# Fitting a helical minibinder to a PilT domain protein

How does a small protein grip a surface that is part oil and part charge? This site on a PilT domain protein from Halorubraceae combines exposed nonpolar side chains with acidic residues and accessible backbone. A binder must displace water from the first while compensating any polar groups it covers.

Target sequence: MSDGSAPVFDTSSLVAVLLDDDTPGLPVLFDGHVLDLTFYEAGNVLWKVHALQDRTSPEEHAEFVSLIPDLRREMVVHDLDEIGFEAVMDVATRTELTFYDAAYVVCAEDLETTLVTEDRELCEVDSTTVSTTRLRDLS

Starting 94-residue minibinder: SSPAESRRLAQLEVAERFRATVGRILEAVLNGEVGDLSEEDYEYAVRFNRRLYERLSELIRRLANAGEDDVPELNAIFNEQFLDYLRFRRRMRR

Predicted structure:
């Protein structure tokens, strides 16, 4: 329960806050950390849910479309230069995570904070120093 | 613990952090640390952050004392306060 650094959110957890009713809600993202790619991936998910799956109303979609830029401006966005390409590759190789999952791990390790994810495989990796949690367990 | 209790605890932690940040913003504005604000923007920033700090303080008190049946309403109130904050930030960027 450290308050020294807010957690890192991957795309799965960010979109779950937006789309799923059984979450702590938008304010949990306050001061949260993400990667520069996270918002592109979130945009793709929101587009699929609306345009391909017809699972959001026009009003809901418009709300999400306006919200994403605000979240990007307020959250702490990290890029590959900050976290280090070699560090990410080393973690990916050692853990057999995807390169993107390894990037979230490195980000959370550098910040000495928790990685919030809904990806079961990422939650189950033993070979990192990062504590992972799901949104439902965040406190 | 129940989903509502877990959500209450998560919201309380975030609300306390958020209030602290609003307090730091208010102090920065009052101390002239926010750069060159017009008189209108200065007055708005002071008024907005003072009010939001008070609203968050009341929310924190209510969350601390909430039963499970109260949590959905309190979460909706918190979401609205967060959206108000985002609108404030958007205005100040203009």
């Amino acid at each position: 329960m450290s308050d020294g650094s807010a957690p890192v959110f991957d795309t799965s957890s960010l979109v779950a806050v937006l789309l799923d009713d059984d979450t702590p809600g938008l304010p949990v993202l306050f001061d949260g950390h993400v990667l520069d790619l996270t918002f592109y991936e979130a945009g793709n998910v929101l587009w699929k849910v609306h345009a391909l799956q017809d699972r959001t109303s026009p009003e809901e979609h418009a709300e999400f479309v306006s919200l994403i830029p605000d979240l990007r401006r307020e959250m702490v966005v990290h890029d590959l230069d900050e976290i280090g390409f070699e560090a990410v590759m080393d973690v990916a190789t050692r853990t057999e995570l995807t390169f993107y999952d390894a990037a979230y791990v490195v980000c959370a390790e550098d910040l000495e904070t928790t990685l919030v994810t809904e990806d079961r495989e990422l939650c189950e990796v033993d070979s990192t120093t990062v504590s992972t949690t799901r949104l439902r367990d965040l406190s | 613990s129940s989903p509502a209790e877990s959500r209450r605890l998560a919201q309380l932690e975030v609300a306390e952090r958020f209030r602290a940040t609003v307090g730091r913003i208010l102090e920065a504005v009052l101390n002239g640390e926010v750069g060159d604000l017009s008189e209108e923007d200065y007055e708005y920033a002071v008024r907005f952050n003072r009010r939001l700090y008070e609203r968050l303080s009341e929310l924190i008190r209510r969350l601390a004392n909430a039963g499970e049946d109260d949590v959905p309403e309190l979460n909706a109130i918190f979401n609205e306060q967060f959206l108000d904050y985002l609108r404030f930030r958007r205005r100040m960027r203009r």

The binder's first and third helices lie across target L26, P27, V28 and F30, while its arginines reach target D22, D70 and E74. All structures and outcomes here are computed predictions, untested by experiment. Each mutant is made from and compared with the incumbent, the best design so far.

## Polar contacts around the nonpolar patch

N79Q, in helix 3, ranks about level with the starting design and is not kept. Asparagine hydrogen-bonds to the backbone of target L26. Glutamine, the same amide on a longer stalk, preserves that bond and also rests against L26, to no evident benefit.

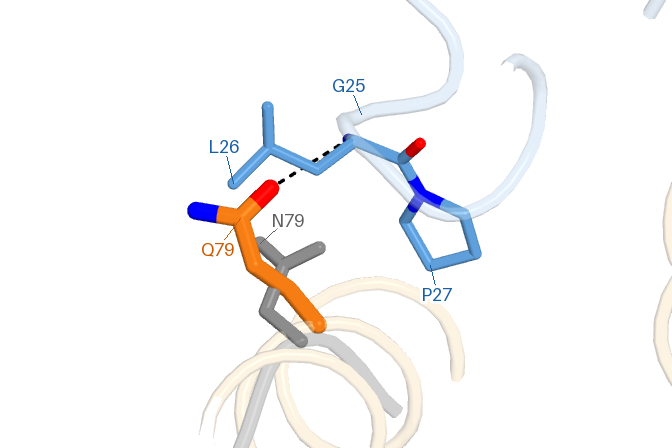
Binder N79Q near target G25, L26 and P27, with the old side chain gray, the new one orange and the target's residues blue. Here and below, any dashes link polar atoms that lie close in one sampled model; the text follows the consensus of the predictions, so the two can differ.

R93W, in the loop after helix 3, is predicted to be tolerated, leaving the incumbent in place. Arginine forms a salt bridge with target E74 but lies against the like-charged target R73. Tryptophan retains only contact with R73, and binder V14 loses touch with target V28. Removing an attraction and a repulsion together may roughly cancel.

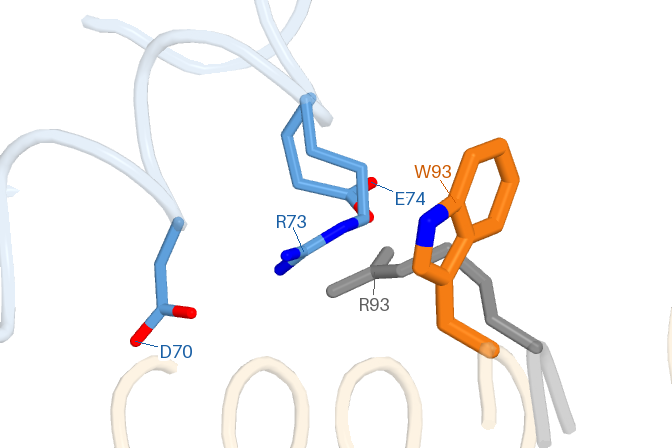
Binder R93W beside target D70, R73 and E74.

R7L, in helix 1, leaves the ranking essentially unchanged and is not adopted. Arginine pairs with target D22, hydrogen-bonds to the T23 backbone and touches P24. Leucine lies against all three without polar bonds, and binder R17 loses its bond to the target F30 backbone. In this setting, close packing may compensate.

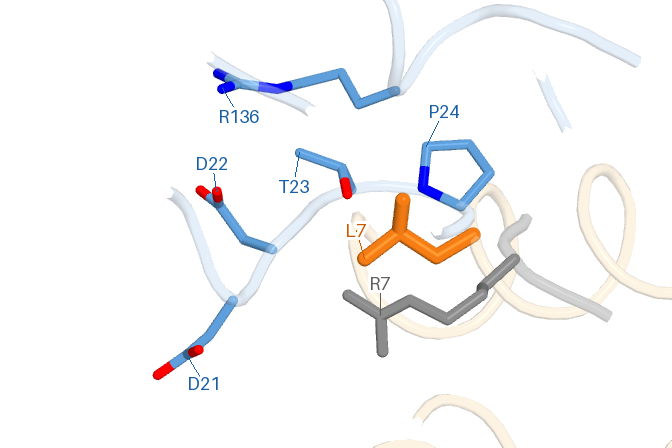
Binder R7L with target D21, D22, T23, P24 and R136.

## Helix 1 and the target's C-terminal end

S6N + F18L + P72A ranks higher and becomes the incumbent. In helix 1, position 6 shifts its glancing contacts from target R136 and L138 to L138 and S139, while leucine takes over from phenylalanine against target F30. Position 72, in helix 3, has no persistent target contact either way, although alanine generally suits a helix better than proline. Elsewhere, binder A10 meets target S139, and binder R17 leans on target F30 and pairs with D31. The gain cannot be assigned to any one substitution.

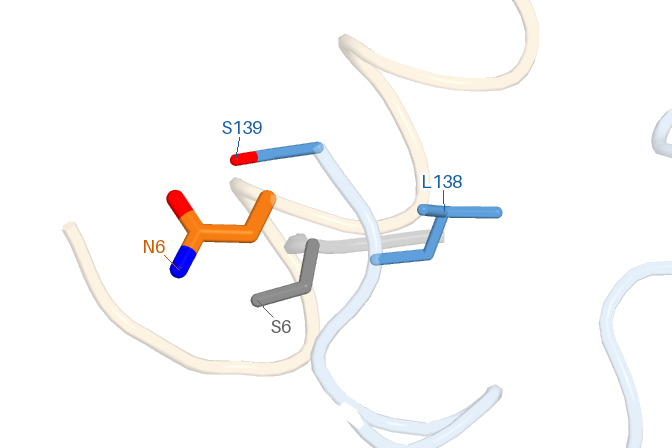
Binder S6N near target L138 and S139, with the old binder superimposed on the new pose.

E13R, also in helix 1, gives a better predicted binder and is carried forward. Glutamate only grazes target M1, S2 and S139, whereas arginine hydrogen-bonds to the backbone of S139, the last residue of the target chain shown. A positive donor plausibly suits the oxygens there better than an acid does. Binder R7 and V14 gain contact with target T23 and F30 respectively, although the bridge from binder R17 to target D31 disappears.

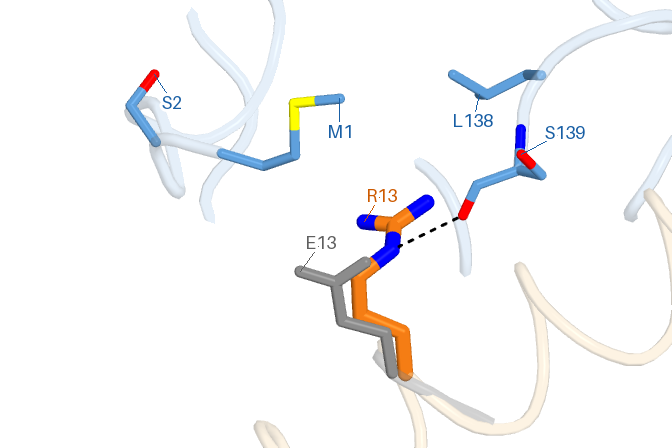
Binder E13R among target M1, S2, L138 and S139.

## The patch around target L26 and F30, and the binder's other surfaces

R7Y + R17N + F78Y ranks far lower and is discarded. In the incumbent, helix 1 uses R7 to engage target D22, T23 and P24 and R17 to cover target F30, while F78 of helix 3 meets target P27. The mutant cannot be placed reliably, so its contacts are unknown. Losing positive charge beside an acidic target could contribute, as could burying a new hydroxyl.

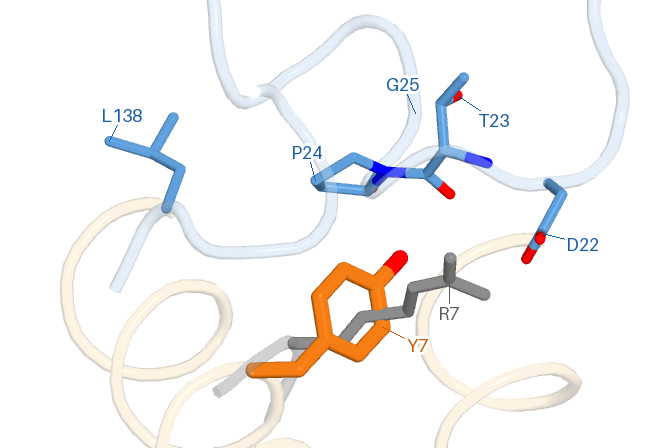
Binder R7Y, overlaid on the incumbent's pose, near target D22, T23, P24, G25 and L138.

N79Q, made in the current incumbent, again ranks about the same and is not retained. Glutamine keeps the backbone bond to target L26 and adds packing there. Binder N6 and Y85 gain contact with target D137 and E74 respectively, but binder L83 leaves target L26 and binder R93 loses its salt bridges. The exchange brings no apparent net gain.

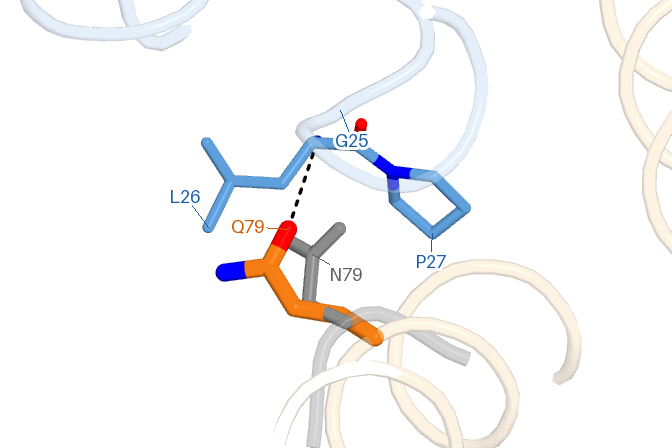
Binder N79Q alongside target G25, L26 and P27.

R7N + L83Y + Y85R is a far poorer predicted binder, so the incumbent stands. The substitutions remove the arginine that pairs with target D22, enlarge the helix 3 residue lying on target L26, and put a charge where a ring meets target F30. Each could be costly, but without a dependable model of the complex their effects remain unresolved.

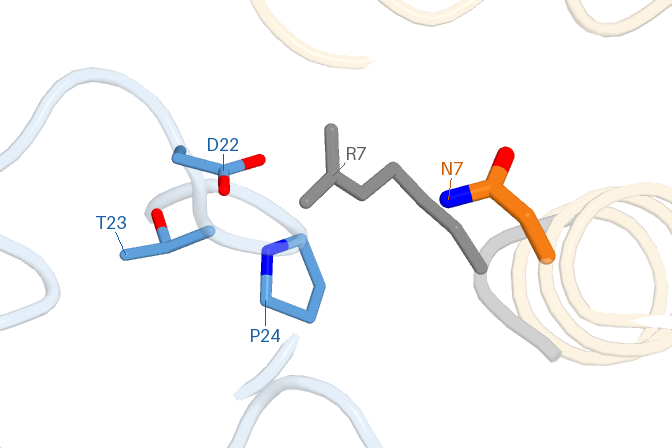
Binder R7N, superimposed on the incumbent's pose, beside target D22, T23 and P24.

R61E, in helix 2, is predicted to be tolerated but does not displace the incumbent. Neither side chain makes lasting contact with the target, which probably explains why a charge reversal matters so little. Binder F82 loses contact with target L71 at no evident cost.

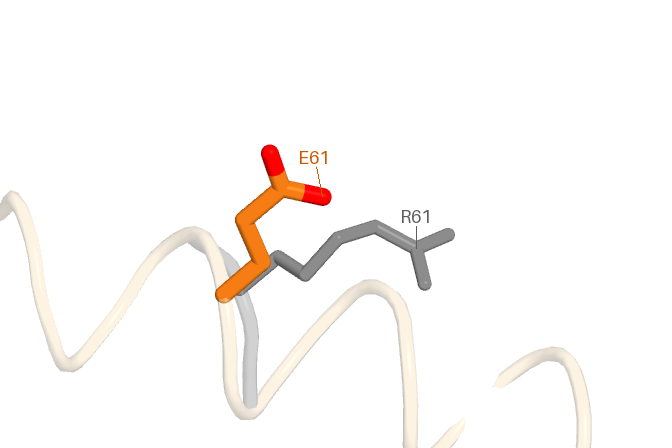
Binder R61E, with no target residue near enough to be drawn.

Y85F, in helix 3, ties with the incumbent and is left behind. Both rings rest on target F30, and binder N6 picks up contact with target D137. The tyrosine hydroxyl appears dispensable when the ring remains.

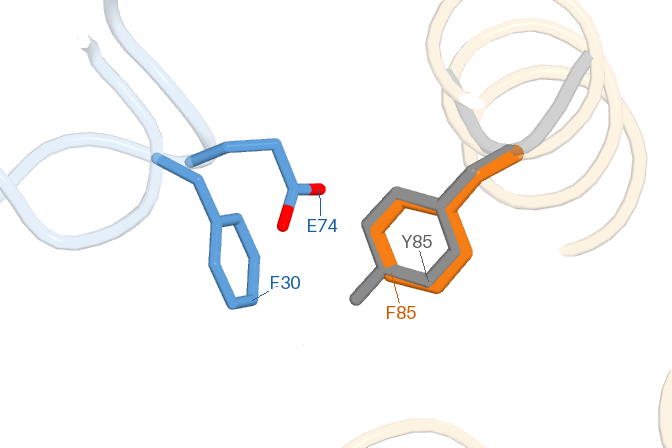
Binder Y85F with target F30 and E74.

N79V ranks worse and is rejected. Valine touches target P27 but cannot make the side-chain hydrogen bond to the L26 backbone. Among other shifts, binder F82 and L83 lose contact with target L71 and L26 respectively. Since asparagine and glutamine perform alike, the amide seems to matter more than side-chain length at this helix 3 position.

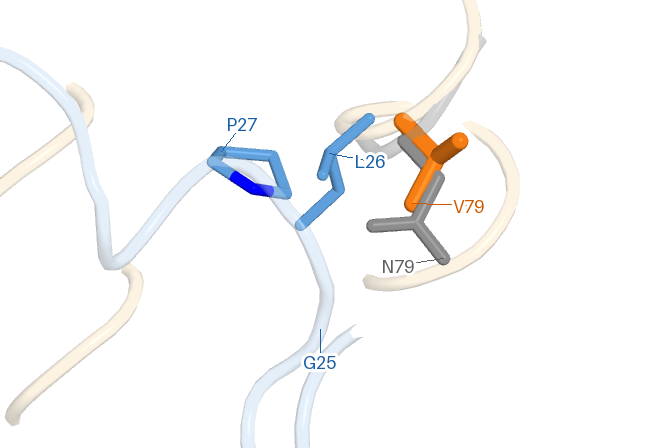
Binder N79V next to target G25, L26 and P27.

A10Q + R17E + R90V is predicted to be severely damaging and is dropped. In the incumbent's helix 1, the small A10 sits against target S139 and R17 against target F30; in helix 3, R90 pairs with target D70. No trustworthy arrangement emerges for the mutant. Crowding at position 10, a new acid near target D31 and a lost salt bridge are all possible causes.

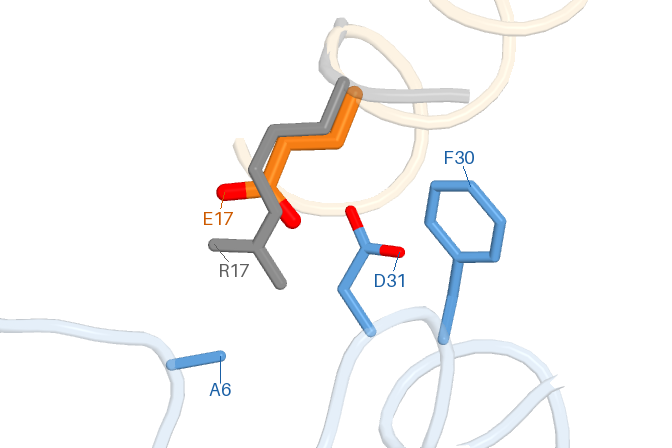
Binder R17E, placed on the incumbent's pose, near target A6, F30 and D31.

## The target loop from D22 to G25

N75G, in helix 3, is superior by the score and becomes the incumbent. Asparagine only brushes target T23, P24 and G25, and glycine makes no sustained contact. On helix 1, binder N6 gains contact with target D137 and binder L9 with target S139. Removing a polar side chain that lacks a firm partner may let the binder settle, but the local contacts do not establish this.

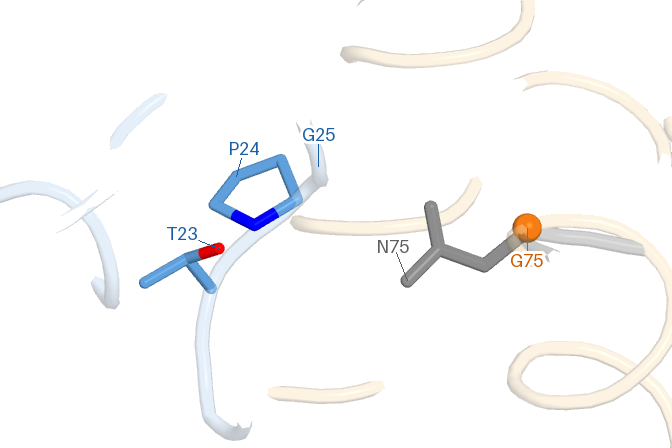
Binder N75G opposite target T23, P24 and G25.

R7L, repeated in this background, ranks lower and is not kept. Leucine touches only target P24, giving up the salt bridge to D22 and both the bond and the packing with T23. Binder A10 also loses target S139. In the starting design, leucine lies along D22 and T23 as well, which may be why it is tolerated there. A neutral substitution need not stay neutral as its surroundings change.

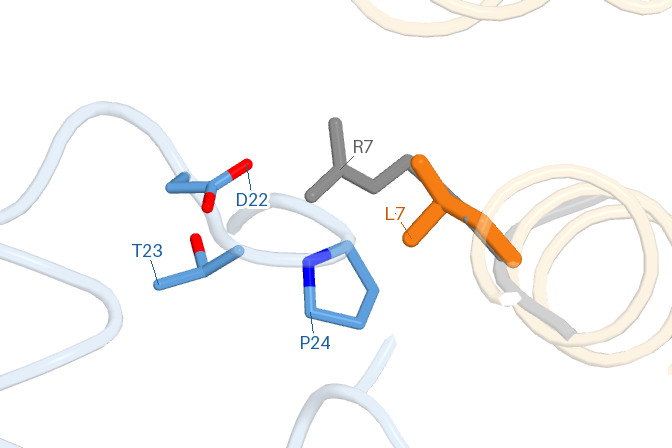
Binder R7L facing target D22, T23 and P24.

## The nonpolar center and its charged edges

F82W, in helix 3, ranks far worse, and phenylalanine stays. The original ring spans target L26, P27, F30 and L71. Tryptophan keeps the others but loses F30, while binder L86 parts from target D70 and binder A10 shifts from target S139 to P24. The larger ring probably disturbs the seating of both helices.

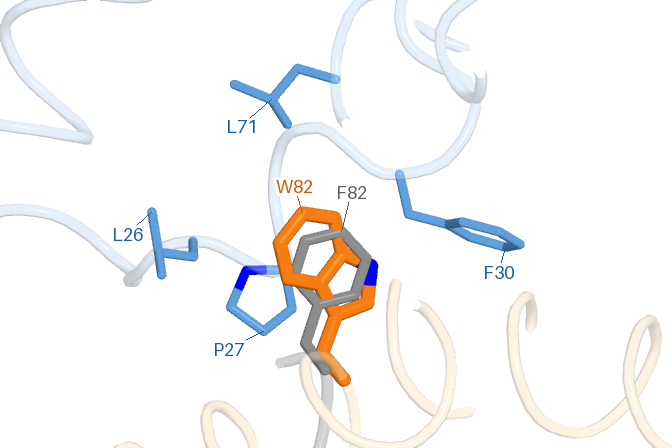
Binder F82W amid target L26, P27, F30 and L71.

R93K makes no appreciable difference to the ranking, so the incumbent remains. Here the loop arginine bridges to target D70 and E74 while lying against R73. Lysine holds no stable contact, and binder F82 loses target L71. As with tryptophan, the result suggests that the bridges at position 93 add little overall, perhaps because of the neighboring positive charge.

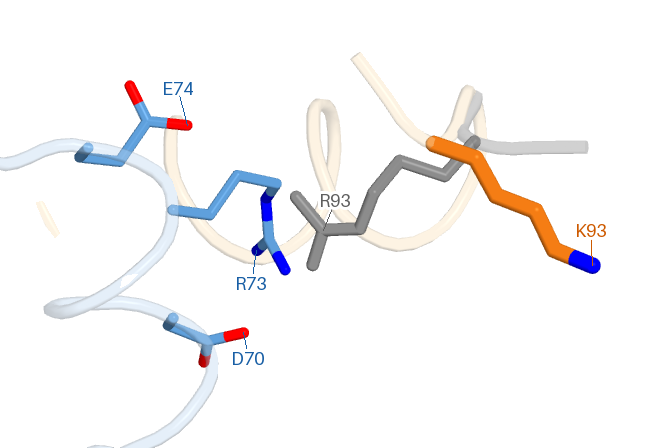
Binder R93K near target D70, R73 and E74.

R13K is predicted to be tolerated, with no advantage, and arginine is retained. Lysine makes the same hydrogen bond from helix 1 to the target S139 backbone. Together with E13R, this points to a preference for a long, positive donor that either residue can satisfy.

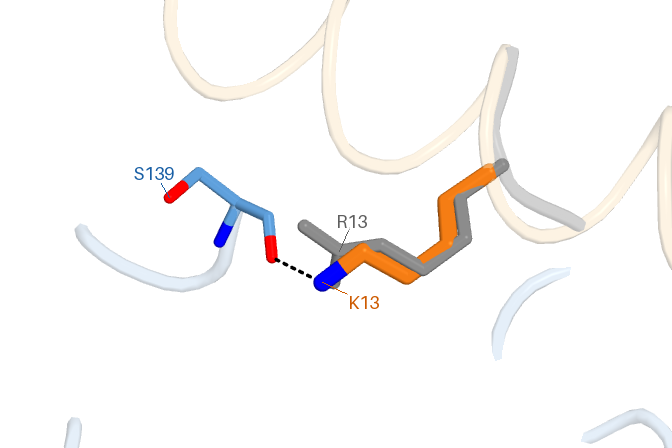
Binder R13K beside target S139.

V14Y, in helix 1, is inferior by the score and is set aside. Valine nestles against target P27, V28 and F30, whereas tyrosine misses F30. Binder N6 also loses target D137 and S139, and binder R7 loses its bond to the target T23 backbone. The bulky ring may push the helix out of position.

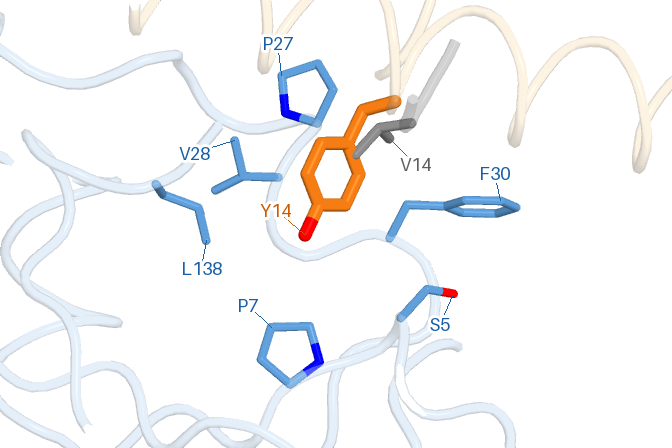
Binder V14Y with target S5, P7, P27, V28, F30 and L138.

R7V + R89Y + R90P is a much poorer predicted binder and is not adopted. In helix 1, valine retains only contact with target P24. In helix 3, the salt bridges from R89 to target E74 and from R90 to target D70 give way to contacts with target R73. Binder N6 and L9 also lose packing at the target's end, though R13 gains some. The lost charge pairs and a helix-disrupting proline are plausible causes that this mutant cannot separate.

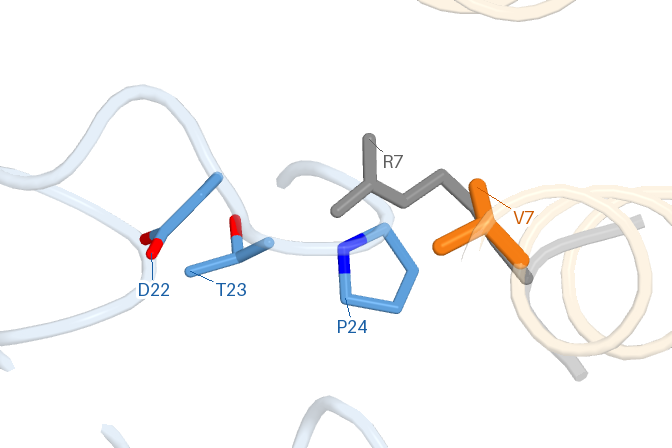
Binder R7V near target D22, T23 and P24.

## What the target wants from a binder

The best design overall carries S6N + E13R + F18L + P72A + N75G. It ranks far higher than the start, and its interface is predicted with confidence.

Final sequence: SSPAENRRLAQLRVAERLRATVGRILEAVLNGEVGDLSEEDYEYAVRFNRRLYERLSELIRRLANAGEDDVAELGAIFNEQFLDYLRFRRRMRR

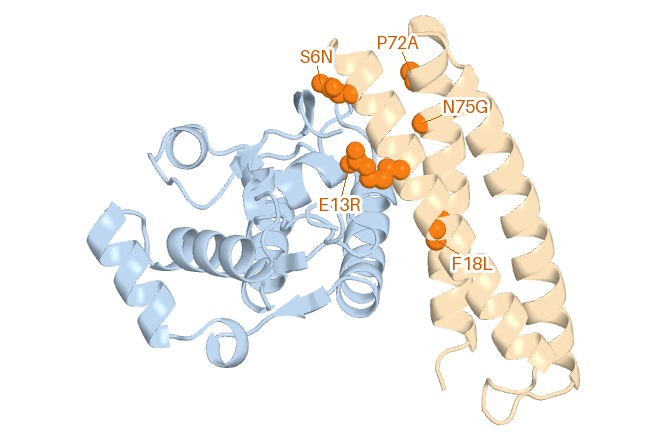
The whole final complex, with the target pale blue, the binder pale orange and side chains that differ from the start as orange spheres.

The predictions favor nonpolar side chains of well-matched size over target L26, P27, V28 and F30. Binder V14 and F82 occupy this center, and enlarging them to tyrosine and tryptophan respectively is predicted to be damaging, especially at 82. Binder L18, F78 and L83 surround them, along with either tyrosine or phenylalanine at 85.

Around that center, the models prefer donors for the target's backbone: an amide at binder 79 for target L26, arginine or lysine at 13 for target S139, and, in the final setting, arginine at 7 for target T23 and the acid D22. Glycine is favored over asparagine at binder 75, while N6, L18 and A72 are supported only as a group.

Binder R17, R89 and R90 are prudent to keep, although the evidence comes only from combined substitutions, whereas positions 61 and 93 accept the changes tried. The predictions argue against adding bulk at the center, replacing backbone-binding donors with nonpolar side chains, and stripping positive charge from the residues that face the target's acids at positions 7, 89 and 90.